Substitutions in an antibody Fv against a Bacteroidota HMA domain-containing protein

The site on this target, an HMA domain-containing protein from Bacteroidota, poses a problem of mixed chemistry. Charged side chains, a histidine and exposed backbone lie beside a few hydrophobic residues, so a binder must cover the nonpolar surface while replacing the water it strips from polar groups. All structures and outcomes here are computed predictions, not laboratory measurements.

Target sequence: MKTENILVANLKCSGCANTITNKVGELKGIHSVVVDPEKDMVTVNYEESLSRDIITAKLLSLGYPEATAENGLLTQLKSYASCMIGRMAK

Starting Fv: VH: QVQLQESGAELMKPGASVKLSCKTSGYNFNSYYLEWLKQRPGHGLEWVGEIYPKDGNTKYNEKFKGRATFTADTSSNMAYMQLSSLTTEDSAIYYCARPGNSRDDNDSYWGQGTSVTVSS VL: DIVMTQSPSSLSVSAGEKVTLSCKSSQSLSDSSGSENFLAWYQQKPGQAPKLLIYGGSNRYSGVPDRFTGSGSGTDFTLTISSVQAEDLAVYYCQNDYATPYTFGAGTKLELK

Backbone model:
């Protein structure tokens, strides 16, 4: 079994967690799926026979692309969080 | 040698419950999913669901609508399927199977099947 | 649920003939690259449990003769038996190995003339 923490974009609605849990969880080789919307995080425990790419492709098809440096989404997530915390008028 | 040995034939009445067993040997019971499958004459094969014995995690085919319950006893290497509210459509051969769990272990093992007959 | 459609439903052939069995899925069983296919083929002889023949769309299971070839991708898969032997008389099932429930086709019954 492997565990992966996947940062994703667009994780903002209450129904998102159920959709991700159900649709990713039905894939062959997925043991468990945990969604943390506050951290923009999907945690997947899965069998070694399953490629990580299957998981990220499924998330993309559901509207939750992985946030990476290569696609710029990781930078956007960090900048948005920093802006919300540091730019709030206190 | 990996072996899956299933319990004997069952003759049941509608509305009853049945509990089938699958005795495993020759592998680490805790490291593999154990699946249950149903085969009716003329209706082919159906996946009923699976259990991971190490932590008891289960997945069910929704067709069995909470009527199937899987358990595992890791001390005896036994898996069980209980099927409740039996109808004549539950008359079938039921298999337990252990799929592979990695690229290095793609071996597939099946029990011999248990015949369940439901008649009034 | 992913629907698996097999054709033909039955087939009667002479020993030594080449046969081709079709399996179609209602959704793709391939990864995004097309390099991995989550489709299995099973052989079931009368009175026996099913036996795995092909996994991953095209990989022969241990001990399966070379005359059995799995091919295809996406939604269209084929099992080919290059020269049918008497011991190949069975029902052949394809299975979605991609997502739960792991659904099966209705089977193709192979009979010898």
């Amino acid at each position: 079994m492997k565990t992966e923490n996947i940062l994703v974009a667009n994780l903002k609605c209450s129904g998102c967690a159920n959709t991700i849990t159900n649709k990713v969880g039905e894939l062959k080789g997925i043991h468990s799926v945990v969604v943390d919307p506050e951290k923009d995080m999907v945690t997947v425990n899965y069998e070694e026979s399953l490629s990580r790419d299957i998981i990220t492709a499924k998330l993309l098809s559901l509207g939750y692309p992985e946030a990476t440096a290569e696609n710029g989404l990781l930078t956007q997530l960090k900048s948005y969080a920093s802006c919300m915390i540091g730019r709030m008028a206190k | 040698q990996v072996q899956l040995q299933e319990s004997g034939a069952e003759l049941m009445k509608p509305g009853a419950s049945v509990k089938l067993s699958c005795k495993t040997s020759g592998y680490n019971f805790n490291s593999y999913y154990l699946e249950w499958l149903k085969q009716r004459p003329g209706h082919g094969l159906e996946w009923v669901g699976e259990i991971y014995p190490k932590d008891g995690n289960t997945k069910y085919n929704e067709k069995f609508k909470g009527r199937a319950t899987f358990t595992a006893d890791t001390s005896s290497n036994m898996a069980y399927m209980q099927l409740s509210s039996l109808t004549t459509e539950d008359s079938a051969i039921y298999y337990c199977a252990r799929p592979g769990n990695s690229r290095d272990d793609n071996d597939s093992y099946w029990g011999q099947g248990t015949s369940v007959t439901v008649s009034s | 649920d992913i629907v698996m459609t097999q054709s033909p439903s039955s087939l009667s052939v002479s020993a030594g003939e080449k046969v081709t069995l079709s399996c179609k899925s209602s959704q793709s069983l391939s990864d995004s690259s097309g390099s991995e296919n989550f489709l299995a083929w099973y052989q079931q002889k009368p009175g026996q449990a099913p036996k795995l023949l092909i996994y991953g769309g095209s990989n022969r299971y241990s001990g399966v003769p070379d005359r059995f070839t799995g091919s295809g991708s996406g939604t269209d898969f084929t099992l080919t038996i290059s020269s049918v032997q008497a011991e190949d008389l069975a029902v052949y099932y394809c299975q979605n190995d991609y997502a739960t429930p792991y659904t099966f086709g209705a089977g193709t019954k192979l009979e010898l003339k």

The prefixes H: and L: mark the binder's heavy and light chains, each numbered sequentially; residues without a prefix belong to the target. Each variant is made from the current lead, initially the starting Fv, and compared with it.

Variant 1. H:Lys59Gln replaces a CDR-H2 lysine that hydrogen-bonds to the backbone of Gly25 and Ile30. The substitution is predicted to make the Fv a looser binder and is dropped. No reliable pose emerges, but a shorter, neutral amide may be a poorer partner for that backbone.

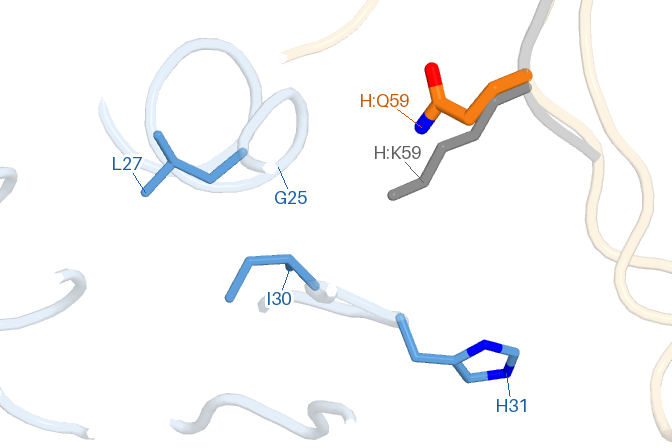
H:Lys59Gln overlaid on the lead's pose near Gly25, Ile30 and His31, with the old side chain gray, the new one orange and target residues blue. Only one of the repeated predictions is pictured each time, with dashes for its possible hydrogen bonds; a bond that most other predictions lack is treated as absent in the text.

Variant 2. H:Tyr52Phe/H:Asn101Tyr alters a tyrosine resting against Met1 and His31 and a CDR-H3 asparagine that only grazes Glu47, Glu48 and Ser49. The modelled interaction is weaker than the current lead's, and neither substitution is kept. The pose is uncertain, and the lost hydroxyl cannot be separated from the added bulk.

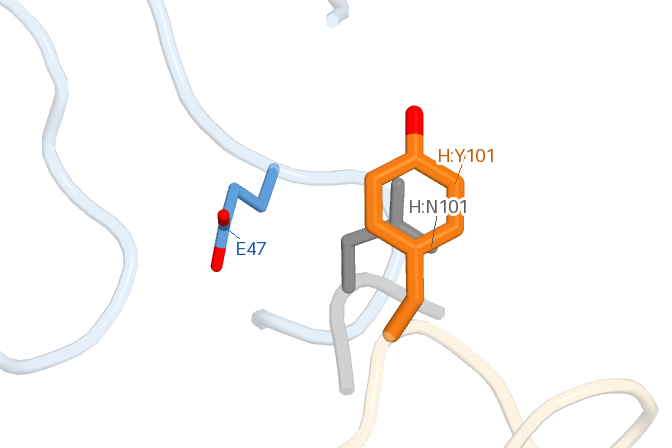
H:Asn101Tyr overlaid on the lead's pose near Glu47.

Variant 3. H:Tyr33Val removes a CDR-H1 tyrosine that hydrogen-bonds to His31 and lies against Glu47. The complex is expected to form less readily, so the tyrosine stays. The new contacts are unresolved, though valine lacks both the reach and the hydroxyl that probably serve here.

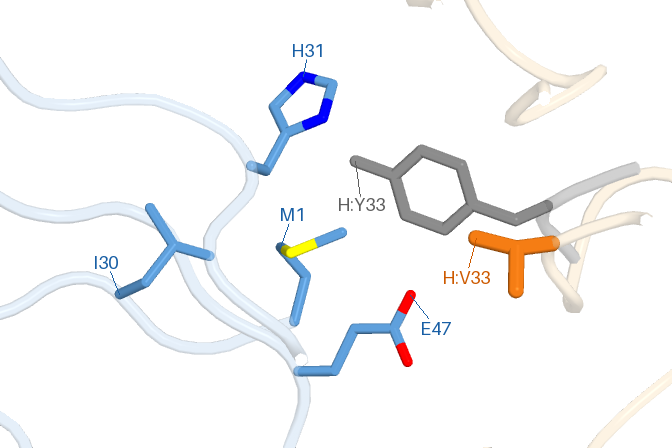
H:Tyr33Val with Met1, Ile30, His31 and Glu47.

Variant 4. L:Ala99Arg enlarges a CDR-L3 residue in contact with Glu26 and Leu27. On this prediction, binding is weaker, and the substitution is set aside. No dependable pose results; a long cation may be unwelcome beside Leu27 and nearby target lysines, despite Glu26.

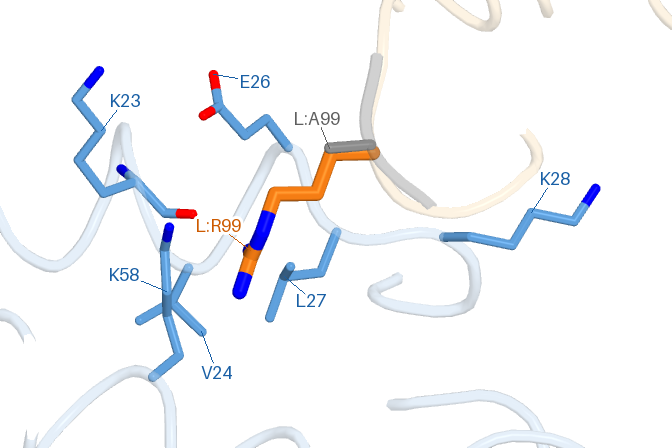
L:Ala99Arg overlaid on the lead's pose near Glu26, Leu27, Lys28 and Lys58.

Variant 5. H:Tyr33Phe/L:Tyr102Met changes the tyrosine bonded to His31 and another that lies against Lys28. The pair likely loosens binding in the model and is discarded. The Fv cannot be placed with confidence. Loss of the hydrogen bond to His31 would fit variant 3, but either substitution could be responsible.

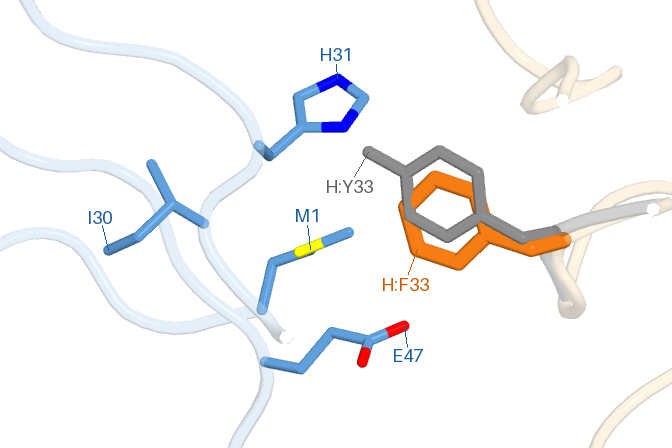
H:Tyr33Phe overlaid on the lead's pose near Met1, His31 and Glu47.

Variant 6. H:Asp55Asn neutralizes a CDR-H2 aspartate that hydrogen-bonds to His31. The computed interaction is weaker than the current lead's, so aspartate is retained. The pose is unresolved, but the similar size of the two residues suggests that the carboxylate matters, perhaps as a stronger acceptor.

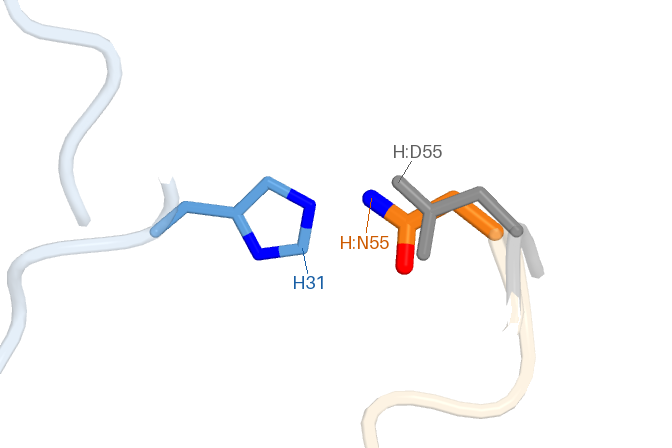
H:Asp55Asn overlaid on the lead's pose near His31.

Variant 7. H:Asn57Val/L:Ala99Leu replaces an asparagine that touches His31 and bonds to its backbone, along with the alanine beside Glu26 and Leu27. The complex is predicted to form more readily, and this variant becomes the current lead. H:Val57 loses the hydrogen bond but still touches His31, while L:Leu99 meets the same residues as alanine. Fuller nonpolar packing is a plausible reason, although neither substitution is tested alone.

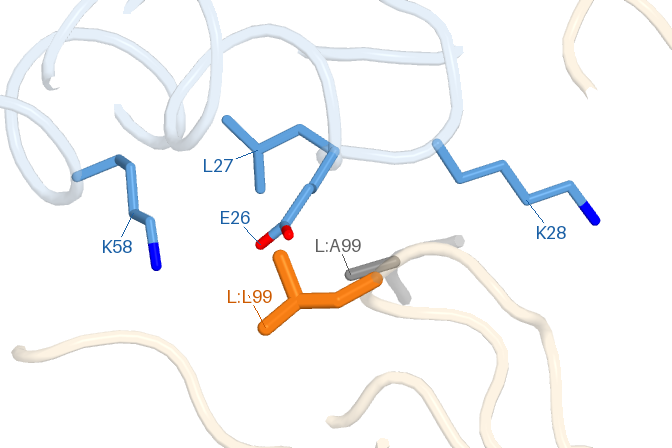
L:Ala99Leu with Glu26, Leu27, Lys28 and Lys58.

Variant 8. H:Tyr52Arg puts a flexible cation in place of the ring against Met1 and His31. Predicted binding is much weaker, and the substitution is dropped. No trustworthy pose is found; arginine probably reproduces the ring's fit poorly.

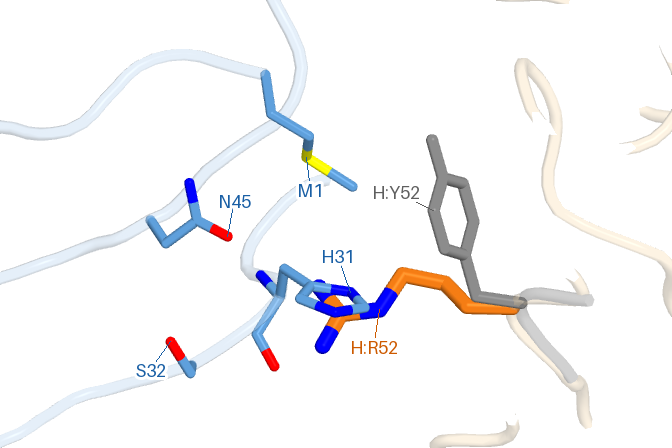
H:Tyr52Arg overlaid on the lead's pose near Met1, His31, Ser32 and Asn45.

Variant 9. H:Asp55Tyr exchanges the aspartate bonded to His31 for a large aromatic residue. It is predicted to make the Fv a far looser binder and is not kept. The contacts are uncertain, but the carboxylate is lost as in variant 6, and the ring may also crowd the site.

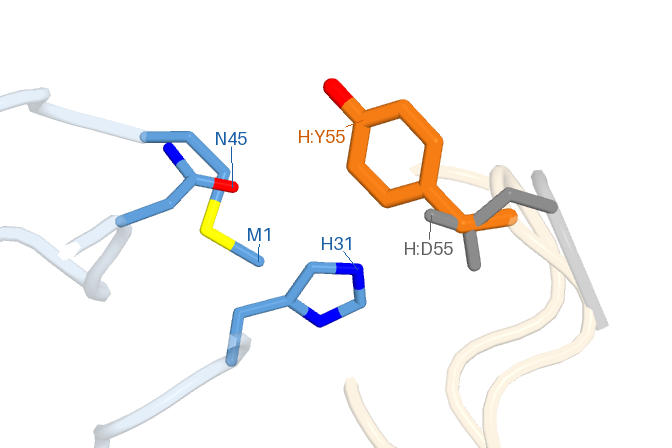
H:Asp55Tyr overlaid on the lead's pose near Met1, His31 and Asn45.

Variant 10. L:Tyr98Ile/L:Leu99Pro alters neighbors in CDR-L3: the tyrosine touches Leu27 and pairs backbone to backbone with Lys28, and the leucine covers Glu26 and Leu27. The modelled interaction is far weaker than the current lead's, and both are discarded. No reliable pose remains. A branched residue followed by proline could distort the loop, but their separate effects are unknown.

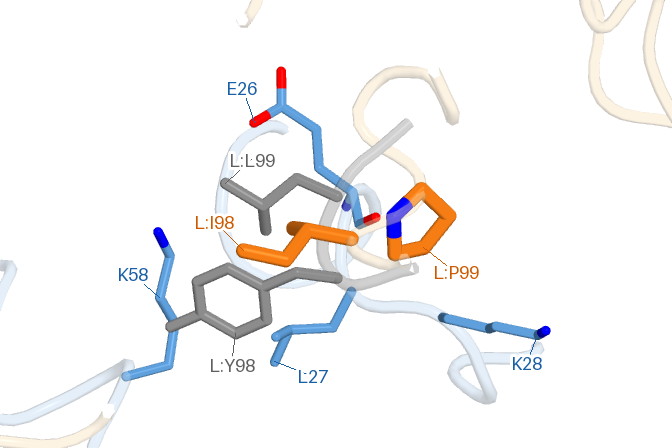
L:Tyr98Ile/L:Leu99Pro overlaid on the lead's pose near Glu26, Leu27 and Lys28.

Variant 11. L:Thr100Arg replaces a threonine that touches Glu26 and shares a backbone hydrogen bond with it. The complex is expected to form more readily, making this the current lead. Arginine keeps that bond and adds others to the backbone of Gly25, Leu27 and Ile30, while H:Lys59 gains packing and a backbone bond at His31. The guanidinium probably suits the carbonyls exposed where the target's helix turns into a loop.

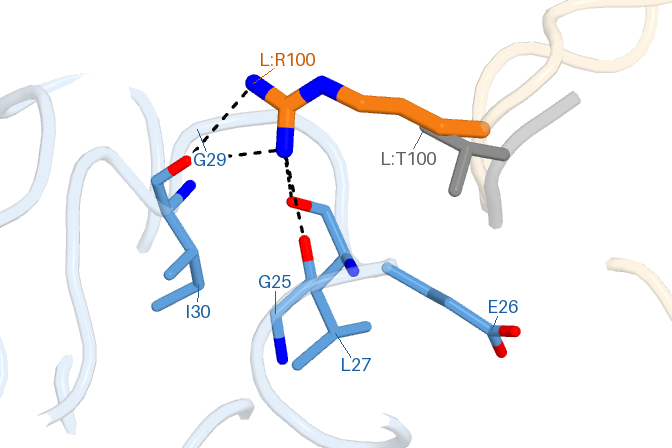
L:Thr100Arg with Gly25, Glu26, Leu27 and Ile30.

Variant 12. L:Tyr102Ile substitutes a smaller aliphatic residue for the ring against Lys28. On this prediction, binding is stronger, and the substitution is carried forward. Isoleucine still touches Lys28, which now forms salt bridges with H:Glu35 and H:Glu50 and loses its contact and salt bridge with L:Asp97. The smaller side chain may open a path to the glutamates. That gain apparently outweighs the approach of Lys28 to the like-charged L:Arg100 and the loss of a backbone bond between H:Asn101 and Ser49.

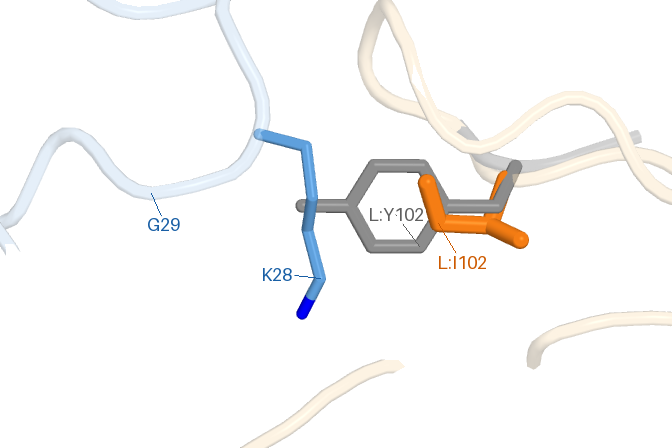
L:Tyr102Ile with Lys28 and Gly29.

Variant 13. H:Tyr33Lys/H:Arg103Trp changes the tyrosine that bonds to His31 and touches both it and Glu47, plus an arginine at the fringe of Glu48 and Ser49. The pair is predicted to make the Fv a much looser binder and is dropped. H:Lys33 touches Met1, His31 and Glu47 and forms a salt bridge with Glu47, while H:Trp103 makes no lasting contact. L:Arg100 gains packing and a backbone bond at Lys28. However, the H:33 bond to His31 and the H:Glu50 salt bridge with Lys28 disappear. These losses may explain the decline, though it cannot be assigned to one substitution.

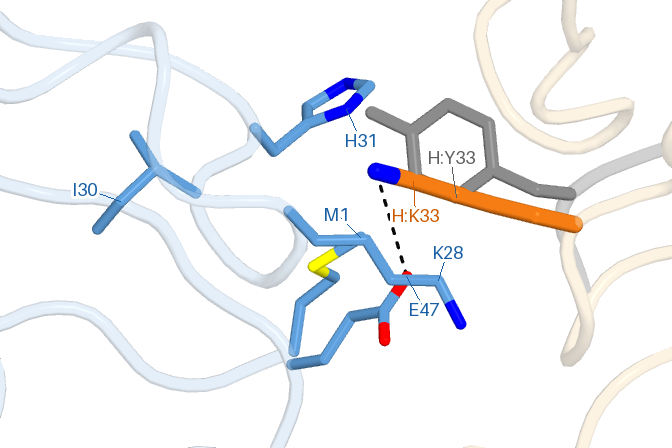
H:Tyr33Lys with Met1, Lys28, His31 and Glu47.

Variant 14. H:Tyr52Asp places a short acid where the ring meets Met1 and His31. The computed interaction is far weaker than the current lead's, so tyrosine stays. The pose is unresolved, but the decline with either charge suggests that this position depends on tyrosine's shape and packing.

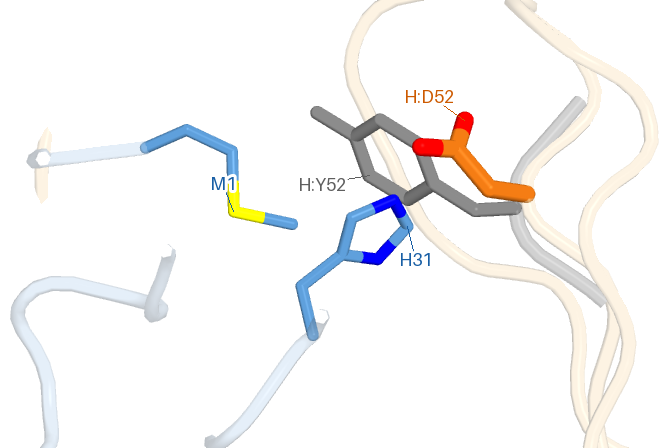
H:Tyr52Asp overlaid on the lead's pose near Met1 and His31.

Variant 15. H:Tyr52Ile/L:Arg100Pro replaces the same ring and the arginine bonded to the target backbone from Gly25 to Ile30. The complex is predicted to form far less readily, and neither substitution is kept. No convincing pose emerges. Isoleucine lacks the flat ring, and proline has neither a guanidinium nor a backbone NH, so both may contribute.

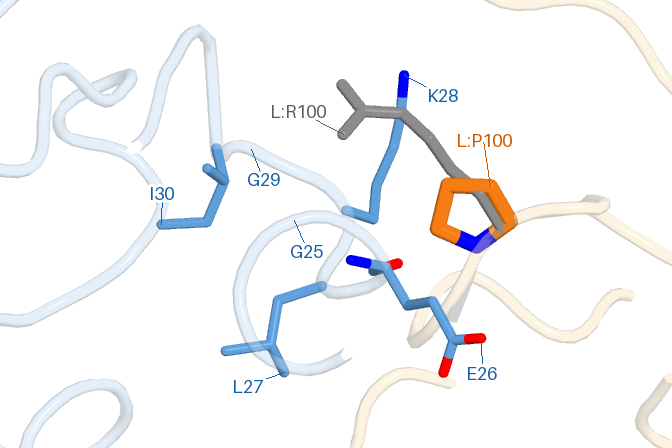
L:Arg100Pro overlaid on the lead's pose near Gly25, Glu26, Leu27 and Ile30.

The best design is variant 12, which carries H:Asn57Val/L:Ala99Leu/L:Thr100Arg/L:Tyr102Ile. It is predicted to bind far more strongly than the starting Fv, and its interface is modelled with confidence.

Final Fv: VH: QVQLQESGAELMKPGASVKLSCKTSGYNFNSYYLEWLKQRPGHGLEWVGEIYPKDGVTKYNEKFKGRATFTADTSSNMAYMQLSSLTTEDSAIYYCARPGNSRDDNDSYWGQGTSVTVSS VL: DIVMTQSPSSLSVSAGEKVTLSCKSSQSLSDSSGSENFLAWYQQKPGQAPKLLIYGGSNRYSGVPDRFTGSGSGTDFTLTISSVQAEDLAVYYCQNDYLRPITFGAGTKLELK

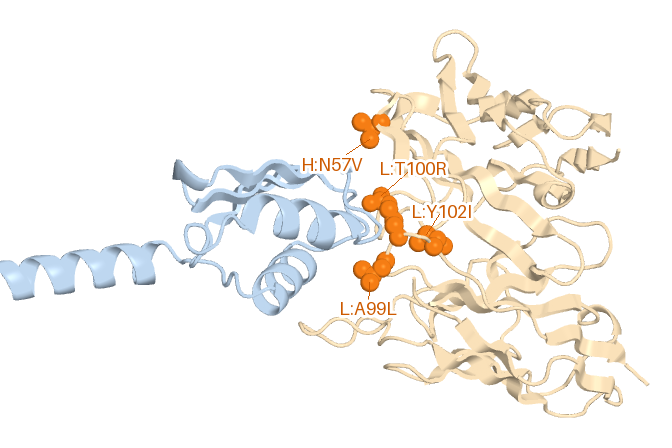
The whole final complex, with the target pale blue, the binder pale orange and side chains that differ from the start as orange spheres.

For this target, the predictions favor a binder that engages His31 and the stretch from Gly25 to Ile30. Around His31, they favor tyrosines at H:33 and H:52, a carboxylate at H:55 and lysine at H:59. Along the neighboring stretch, they favor arginine at L:100 to bond to the backbone, L:Tyr98 against Leu27, and a compact hydrophobe at L:102, which probably lets Lys28 reach H:Glu35 and H:Glu50. Nonpolar H:Val57 and L:Leu99 are supported only as a pair, and the contacts of L:Asp31 and L:Phe38 with Ile54 remain untested. The predictions disfavor removing hydrogen-bonding groups at H:33, H:55 or H:59, and placing charge at H:52 or arginine at L:99. Proline in CDR-L3 is also best avoided, although it appears only alongside other substitutions.